# Fitting a nanobody to bacterial DNA topoisomerase IV

This site on bacterial DNA topoisomerase IV mixes hydrophobic, polar and charged side chains across a set of strands and loops. A binder must cover the greasy patches while compensating the polar groups it strips of water. Here the binder is a 122-residue nanobody. Every structure and binding outcome below is computed, and none comes from measurement.

Target sequence: MKSIALFFTLFLILSCNQPERNCTDFKTGNFKFNYLVDGKEHVGHITRTDDLQIETYGTRVDSSEVRWVNDCEVIFRTINPKSMAERKDIHIKIITTTADSYTFEYSYVGEVAKQKGEAFKVD

Starting nanobody: EVQLVESGGGLVQPGRSLTLSCAASGFTISGRVMGWYRQAPGKQRELVAAIVKDITYYADSVKGRFTISRDNAKNSIYLQMNSLRPEDTALYYCALIGPPPGYTPTDEYNYWGQGTQVTVSS

Backbone model:
């Protein structure tokens, strides 16, 4: 009884005390995002559903299967990869959220290099 | 051999509608990323709409007026274009985005049809 109450209290405290992390608000919808690749800024658009997303940048279209591994972390697997690099799954971790934006880290699964970005809700 | 054949273009007055069709052969469109691009004279080719499974994308200039759709049984995609404007005048291309089934991914891109002309003028 005491151990169960302690675990429950710890979970409540951890959940209630996490500032500005409403990651589930960003699981689906339309977004614009900025991120750096080798110091150059990229701007793209995303339409995301529960299990798919389409990302566009200029004339380029990338599409991915979407699998959330917890509320704040998601794996993208490219559909019809256009290069060997696109065969690698992408891990996204949401770091902070606001009402209409989130910051994130992304990396290729199995690699240590990480890059950062920010995405904004659009309608 | 992979082929994409567009049809349904023509000359129309502003405010009217057209439906473009794209018949694919040599591969099955189910599960593939497909799209419509357009190129006006003297301009670069631009993405108009894309579809994979039940998710769609539209360029801001056509959102709310154009609808992309897919019919897997006919191995075809469509572009319904409503409220057409003179700036929609272009050669419209169907695209398979990414390599066909059974090919190794490369940087080579999209397969294109020959295009269908849409001209919007009074």
């Amino acid at each position: 009884m005491k151990s169960i109450a302690l675990f429950f209290t710890l979970f409540l405290i951890l959940s209630c005390n996490q500032p500005e992390r409403n990651c589930t608000d960003f699981k689906t919808g339309n977004f614009k995002f900025n991120y750096l690749v080798d110091g150059k800024e990229h701007v793209g658009h995303i339409t995301r559903t529960d299990d798919l997303q389409i990302e566009t940048y200029g004339t380029r279209v990338d599409s991915s299967e979407v699998r959330w591994v917890n509320d704040c972390e998601v794996i993208f697997r490219t559909i019809n990869p256009k290069s060997m690099a696109e065969r690698k799954d992408i891990h996204i971790k949401i770091i902070t959220t606001t009402a209409d934006s989130y910051t994130f880290e992304y990396s290729y699964v199995g690699e240590v290099a990480k890059q950062k970005g920010e995405a904004f809700k659009v309608d | 051999e992979v082929q994409l054949v567009e049809s349904g273009g023509g000359l129309v007055q502003p405010g009217r509608s057209l439906t473009l069709s794209c018949a694919a052969s040599g591969f099955t469109i189910s599960g593939r990323v497909m799209g419509w691009y357009r190129q006006a004279p003297g301009k670069q080719r631009e993405l108009v709409a894309a579809i994979v499974k039940d998710i769609t994308y539209y360029a801001d200039s056509v959102k709310g007026r154009f609808t992309i759709s897919r019919d897997n049984a006919k191995n075809s995609i469509y572009l319904q274009m409503n409220s057409l404007r003179p700036e929609d005048t272009a050669l419209y291309y169907c695209a398979l985005i990414g390599p066909p089934p059974g090919y190794t991914p490369t940087d080579e891109y999209n397969y294109w049809g020959q295009g269908t002309q849409v001209t919007v003028s009074s």

Numbering runs sequentially along each chain, without an antibody scheme. Substitutions are always in the nanobody, and each mutant is compared with the parent, the best design up to that point.

## Across the three binding loops

After p.Ile55Val + p.Tyr109Asn, predicted affinity is higher. In CDR2, the shorter valine keeps isoleucine's contacts with target Thr47, Thr49, Leu52 and Ile54, giving up Gln53. In CDR3, Asn109 rests against target Lys82, where tyrosine had no consistent partner. That contact may help, but the two effects cannot be separated. Both substitutions carry forward.

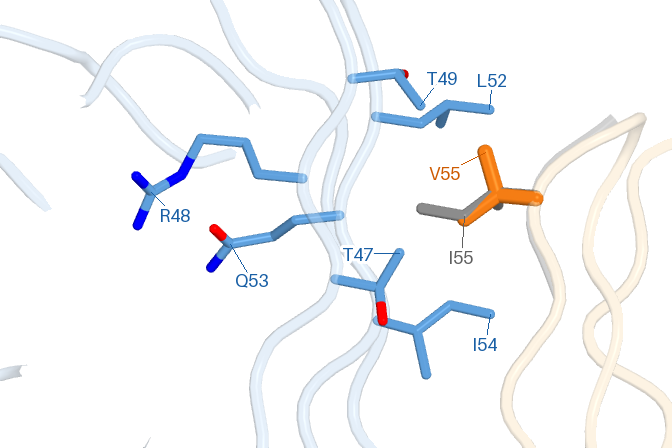
p.Ile55Val beside target Thr47, Thr49, Leu52 and Ile54, with the old side chain gray, the new one orange and target residues blue. In every panel, a dashed line is a polar contact in that particular model; some don't hold up in repeat predictions, and the text doesn't count them.

With p.Val33Trp + p.Ile97Tyr, computed affinity falls sharply. In the parent, CDR1's Val33 sits against target Ser63 and Ile79, and CDR3's Ile97 against target Val61. The mutant cannot be placed reliably on the target, so crowding by the larger rings is only a guess.

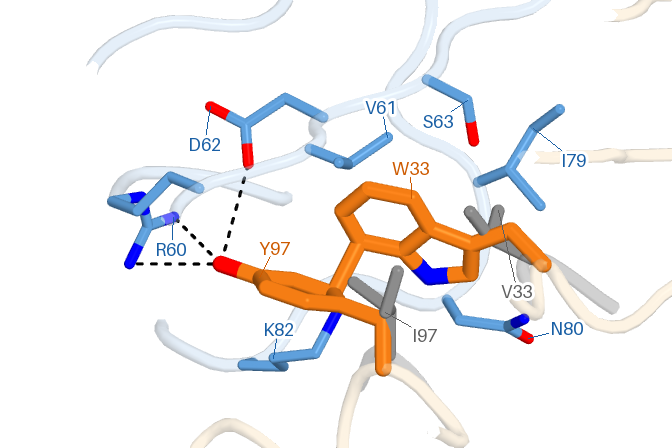
p.Val33Trp + p.Ile97Tyr near target Val61, Ser63 and Ile79.

If p.Gly98Tyr is introduced, the prediction is a large improvement. This CDR3 glycine only grazes target Asn80 and Lys82, whereas tyrosine lies against both and against Pro81. The nanobody also shifts: the backbones of its Pro100 and Gly102 gain hydrogen bonds to target Arg60, while its Ala50 leaves target Val61 and its Pro105 leaves target Ser83. Both the ring's added surface and the new seating probably contribute. This mutant becomes the parent.

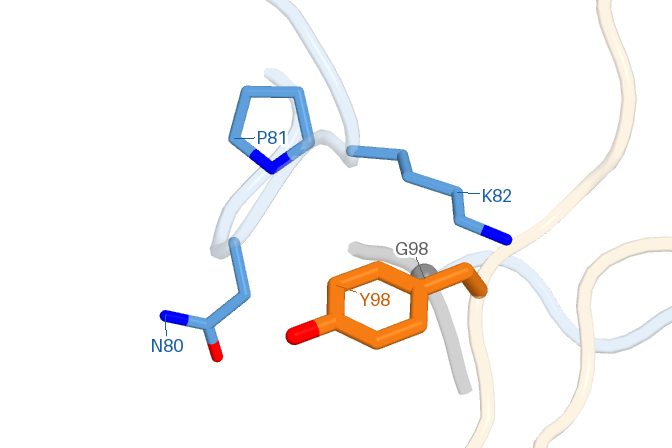
p.Gly98Tyr with target Asn80, Pro81 and Lys82.

## Around the target's Arg60 to Ser63 strand

Against the parent, p.Val33Met is predicted to be the weaker binder. Val33 now only brushes the target, and methionine reaches onto target Val61, Asp62 and Ser63. More contact need not help: a long, flexible side chain may cover these polar groups without replacing their bonds to water.

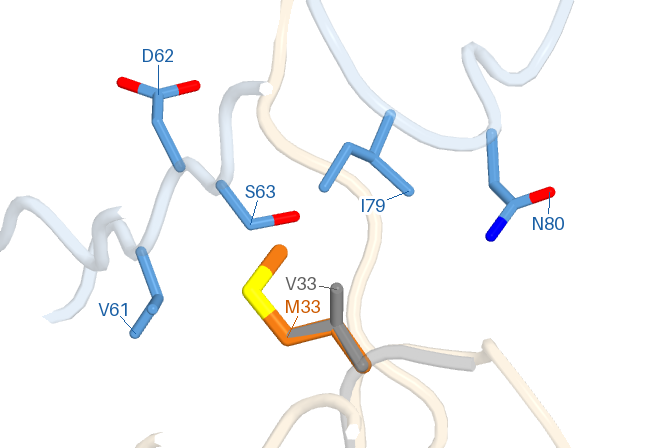
p.Val33Met with target Val61, Asp62 and Ser63.

For p.Pro99Thr + p.Thr104Ala, modelled binding moves steeply downward. Both lie in CDR3. Thr99 stays against target Asp62 and hydrogen-bonds to the backbone of target Val61, but lacks proline's contact with target Arg60. Position 104 keeps its backbone bond to that arginine. Suspicion falls on position 99, though the pair cannot prove it.

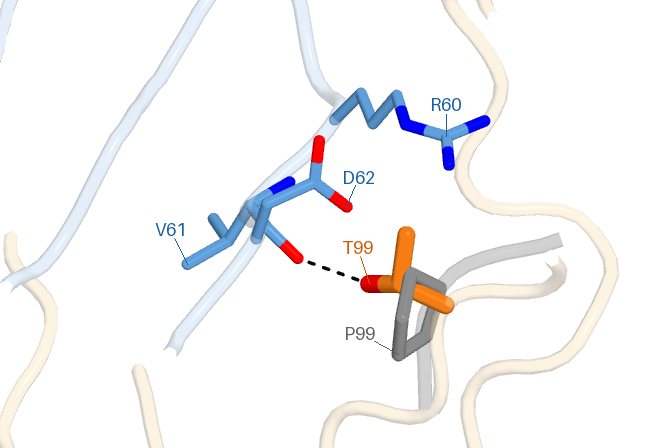
p.Pro99Thr with target Arg60, Val61 and Asp62.

In the models, p.Val33Thr + p.Val52Ile appears to boost binding. Threonine is about valine's size, but its hydroxyl turns a glancing contact into a hydrogen bond with target Ser63. In CDR2, Ile52 keeps valine's contact with target Ile54 and extends to Ser63 and Ile79. Either or both could explain the gain, and both join the parent.

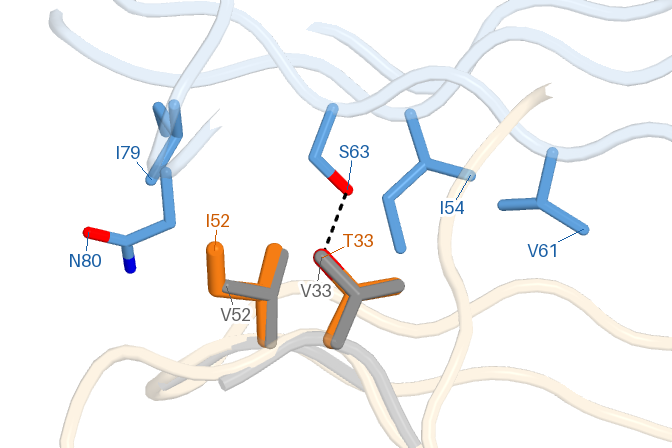
p.Val33Thr + p.Val52Ile among target Ile54, Ser63 and Ile79.

After p.Ile97Gln + p.Tyr103Arg, expected affinity is much lower. Glutamine still meets target Val61, but sets a polar group against a hydrophobic one. CDR3's Tyr103 had touched target Val37 and Tyr108 and hydrogen-bonded to target Tyr57 and Tyr108; arginine instead forms a salt bridge with target Glu55. Nanobody Pro105 and Asp107 also lose their backbone bonds to target Thr59, losses the salt bridge apparently cannot repay.

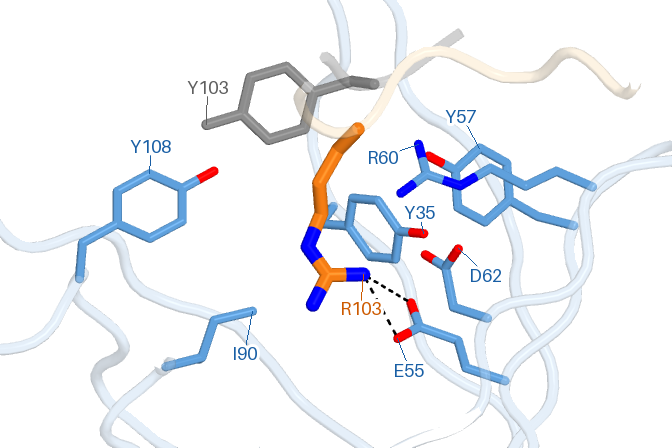
p.Tyr103Arg with target Glu55, Tyr57 and Tyr108.

## Toward the target's Asn80 loop

With p.Arg32Lys, predicted affinity holds about steady. Either positive side chain at this CDR1 position merely skims target Asn80, so little changes locally. Nanobody Tyr103 picks up a contact with target Tyr35, but the parent stays.

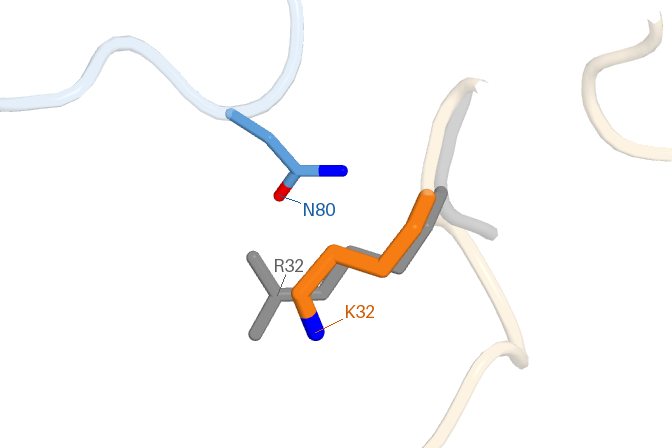
p.Arg32Lys beside target Asn80.

Introducing p.Ile51Arg + p.Tyr98Phe brings a severe predicted impairment. In the parent, CDR2's Ile51 hardly reaches target Ile54, while Tyr98 leans on target Pro81 and Lys82. The mutant yields no trustworthy complex, so contacts cannot show whether the added charge or the missing hydroxyl matters.

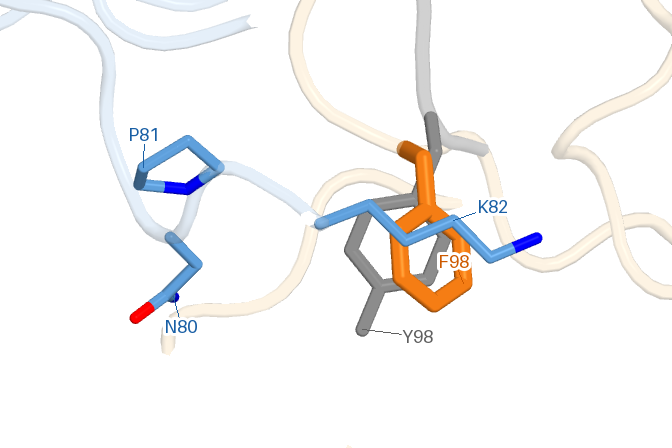
p.Tyr98Phe laid onto the parent's pose, with target Asn80, Pro81 and Lys82.

Relative to the parent, p.Pro99Val is modelled as a far weaker binder. Valine keeps target Asp62 but trades Arg60 for Thr78, and makes backbone hydrogen bonds with target Asn80 and Lys82. Meanwhile, nanobody Pro105 and Asp107 lose backbone bonds to target Thr59, as does nanobody Asn109 to target Lys82. Proline's ring restricts the backbone and plausibly holds CDR3 in the shape these bonds require.

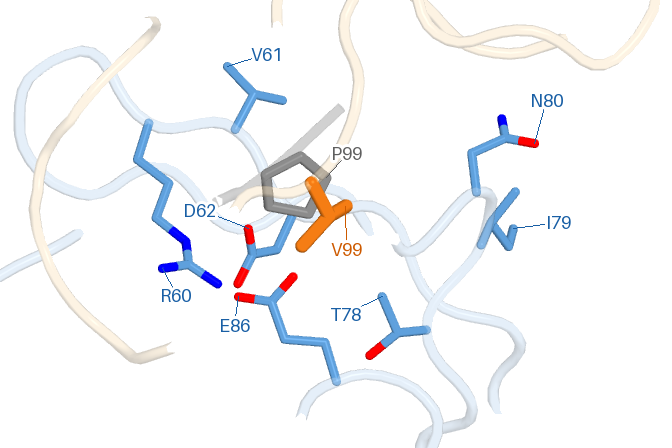
p.Pro99Val with target Arg60, Asp62, Thr78 and Asn80.

## The CDR3 tip and the CDR2 flank

For p.Pro99Tyr + p.Tyr103Trp, the computed direction is downward. Tyr99 also exchanges target Arg60 for Thr78. Trp103 keeps the hydrogen bond to target Tyr108 but moves from target Val37 to Ile90 and Tyr106. The backbone bond between nanobody Pro105 and target Thr59 disappears again, suggesting a displaced loop.

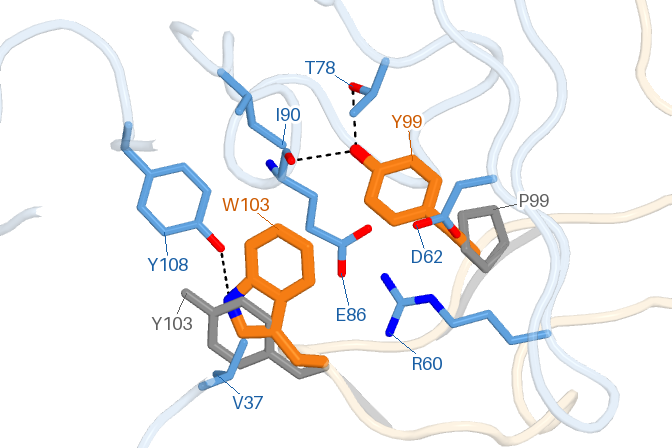
p.Pro99Tyr + p.Tyr103Trp with target Arg60, Thr78, Ile90 and Tyr108.

In the predictions, p.Tyr103Phe appears roughly neutral. Phenylalanine lies against target Tyr106 and Tyr108, without tyrosine's hydrogen bonds or its contact with target Val37. The ring therefore seems to matter more than the hydroxyl. The parent keeps tyrosine.

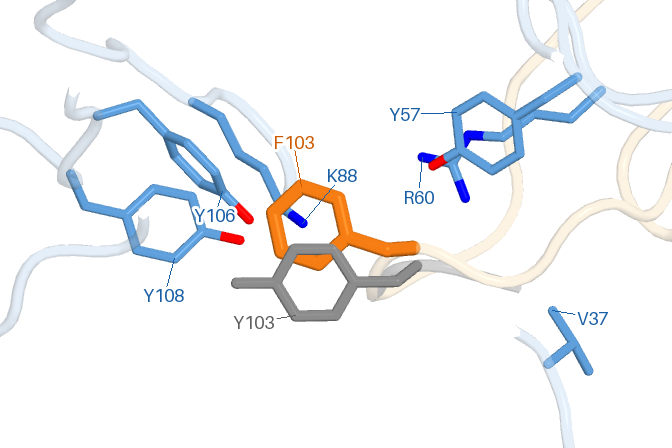
p.Tyr103Phe with target Val37, Tyr106 and Tyr108.

After p.Thr56Phe, modelled affinity is far lower. This CDR2 threonine bonds through its backbone to target Thr47, whereas phenylalanine finds no lasting partner. Nanobody Thr33 also loses its bond to target Ser63, and nanobody Ile52 leaves target Ser63 and Ile79. The bulky replacement may unsettle how CDR1 and CDR2 sit together.

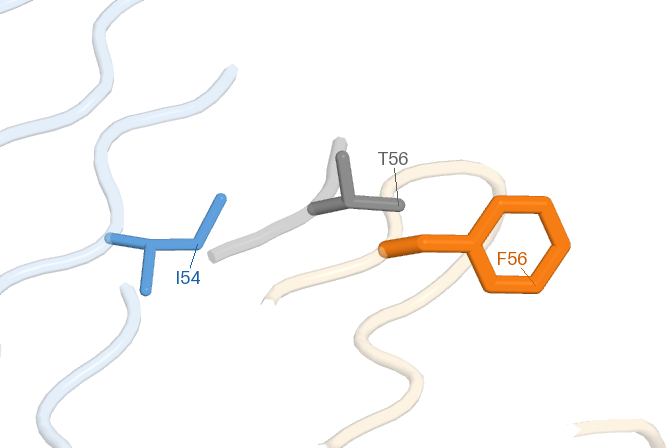
p.Thr56Phe near target Ile54.

## Along the CDR3 backbone

With p.Thr104Ser + p.Pro105Glu, expected affinity stays about level. Position 104 retains its backbone bond to target Arg60. Glu105, like proline, contacts target Tyr57 and pairs with the backbone of target Thr59, and it adds a hydrogen bond to target His42. The preserved backbone contacts may explain the tolerance. Neither substitution is kept.

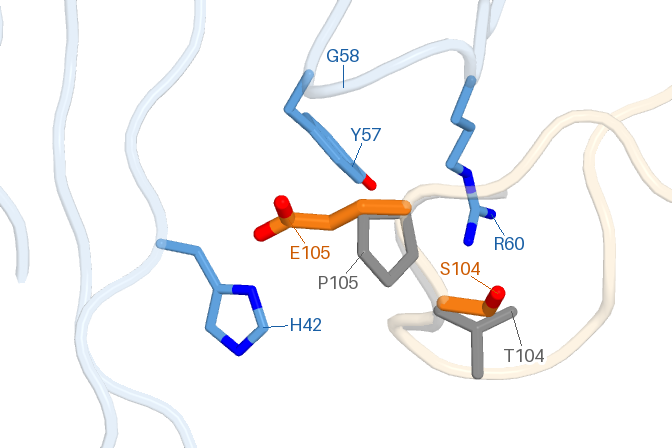
p.Thr104Ser + p.Pro105Glu with target His42, Tyr57 and Arg60.

If p.Pro100Arg + p.Tyr103Trp is introduced, the computed verdict is impairment. Arg100 keeps proline's backbone bond to target Arg60 but no longer nestles against it, and brings a like charge nearby. Trp103 leaves target Val37 and Tyr108 for Tyr35 and Tyr106. Nanobody Pro99 slips off target Arg60 and Asp62, and nanobody Pro105 loses its bond to target Thr59. Either substitution could drive this rearrangement.

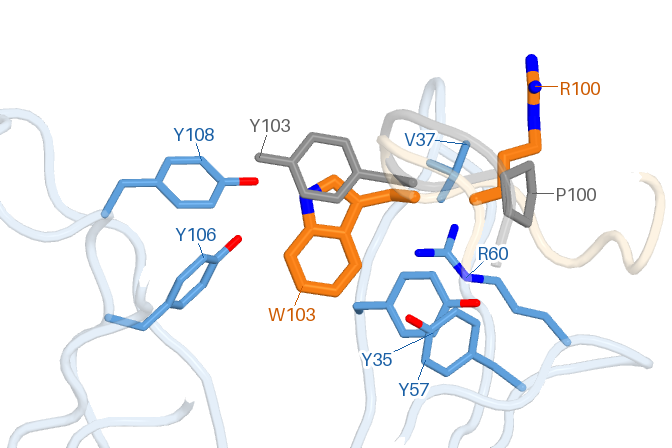
p.Pro100Arg + p.Tyr103Trp with target Tyr35, Arg60, Tyr106 and Tyr108.

Compared with the parent, p.Asn109Asp is predicted to bind about equally well. Both residues rest on target Lys82 and bond to it through their backbone, so the negative charge brings no evident advantage. Nanobody Tyr103 loses its hydrogen bond to target Tyr108, which again seems dispensable. Asparagine stays.

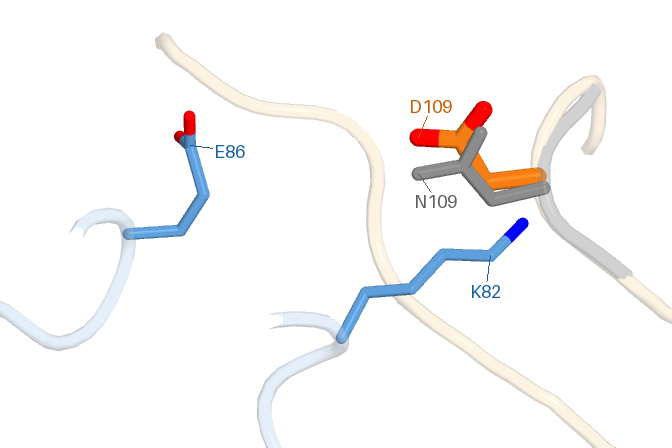
p.Asn109Asp with target Lys82 and Glu86.

For p.Pro99Gly, predicted binding heads downward. Glycine gives up proline's contacts with target Arg60 and Asp62 and scarcely meets Val61. Nanobody Tyr103 finds extra neighbors, but Pro105 and Asp107 lose their backbone bonds to target Thr59, consistent with a looser loop.

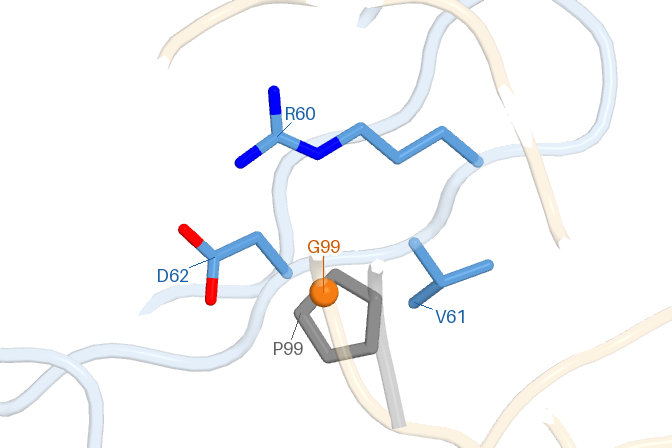
p.Pro99Gly with target Arg60, Val61 and Asp62.

## The whole interface

The best design carries p.Val33Thr + p.Val52Ile + p.Ile55Val + p.Gly98Tyr + p.Tyr109Asn. It is predicted to bind far better than the start, with a confidently modelled interface.

Final nanobody: EVQLVESGGGLVQPGRSLTLSCAASGFTISGRTMGWYRQAPGKQRELVAAIIKDVTYYADSVKGRFTISRDNAKNSIYLQMNSLRPEDTALYYCALIYPPPGYTPTDENNYWGQGTQVTVSS

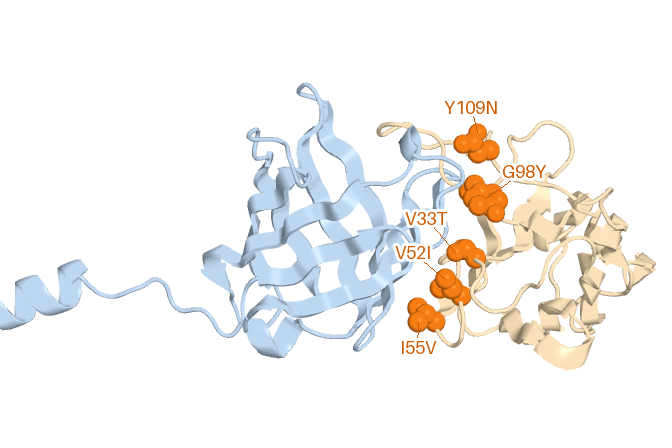
The final complex, with the target pale blue, the nanobody pale orange and side chains that differ from the start as orange spheres.

The predictions favor hydrophobic cover from nanobody Ile52, Val55 and Ile97 over target Leu52, Ile54, Val61 and Ile79, with a small hydrogen-bonding residue at nanobody position 33 facing target Ser63. In CDR3, they favor Tyr98 against target Pro81 and Lys82, prolines at 99 and 100 beside target Arg60, and tyrosine or phenylalanine at 103 against target Tyr108. Nanobody positions 32, 104, 105 and 109 tolerate the replacements seen in the neutral mutants.

They argue against bulk at nanobody positions 33 and 56, against replacing Pro99, and against new contacts that come at the cost of CDR3's backbone bonds to target Thr59.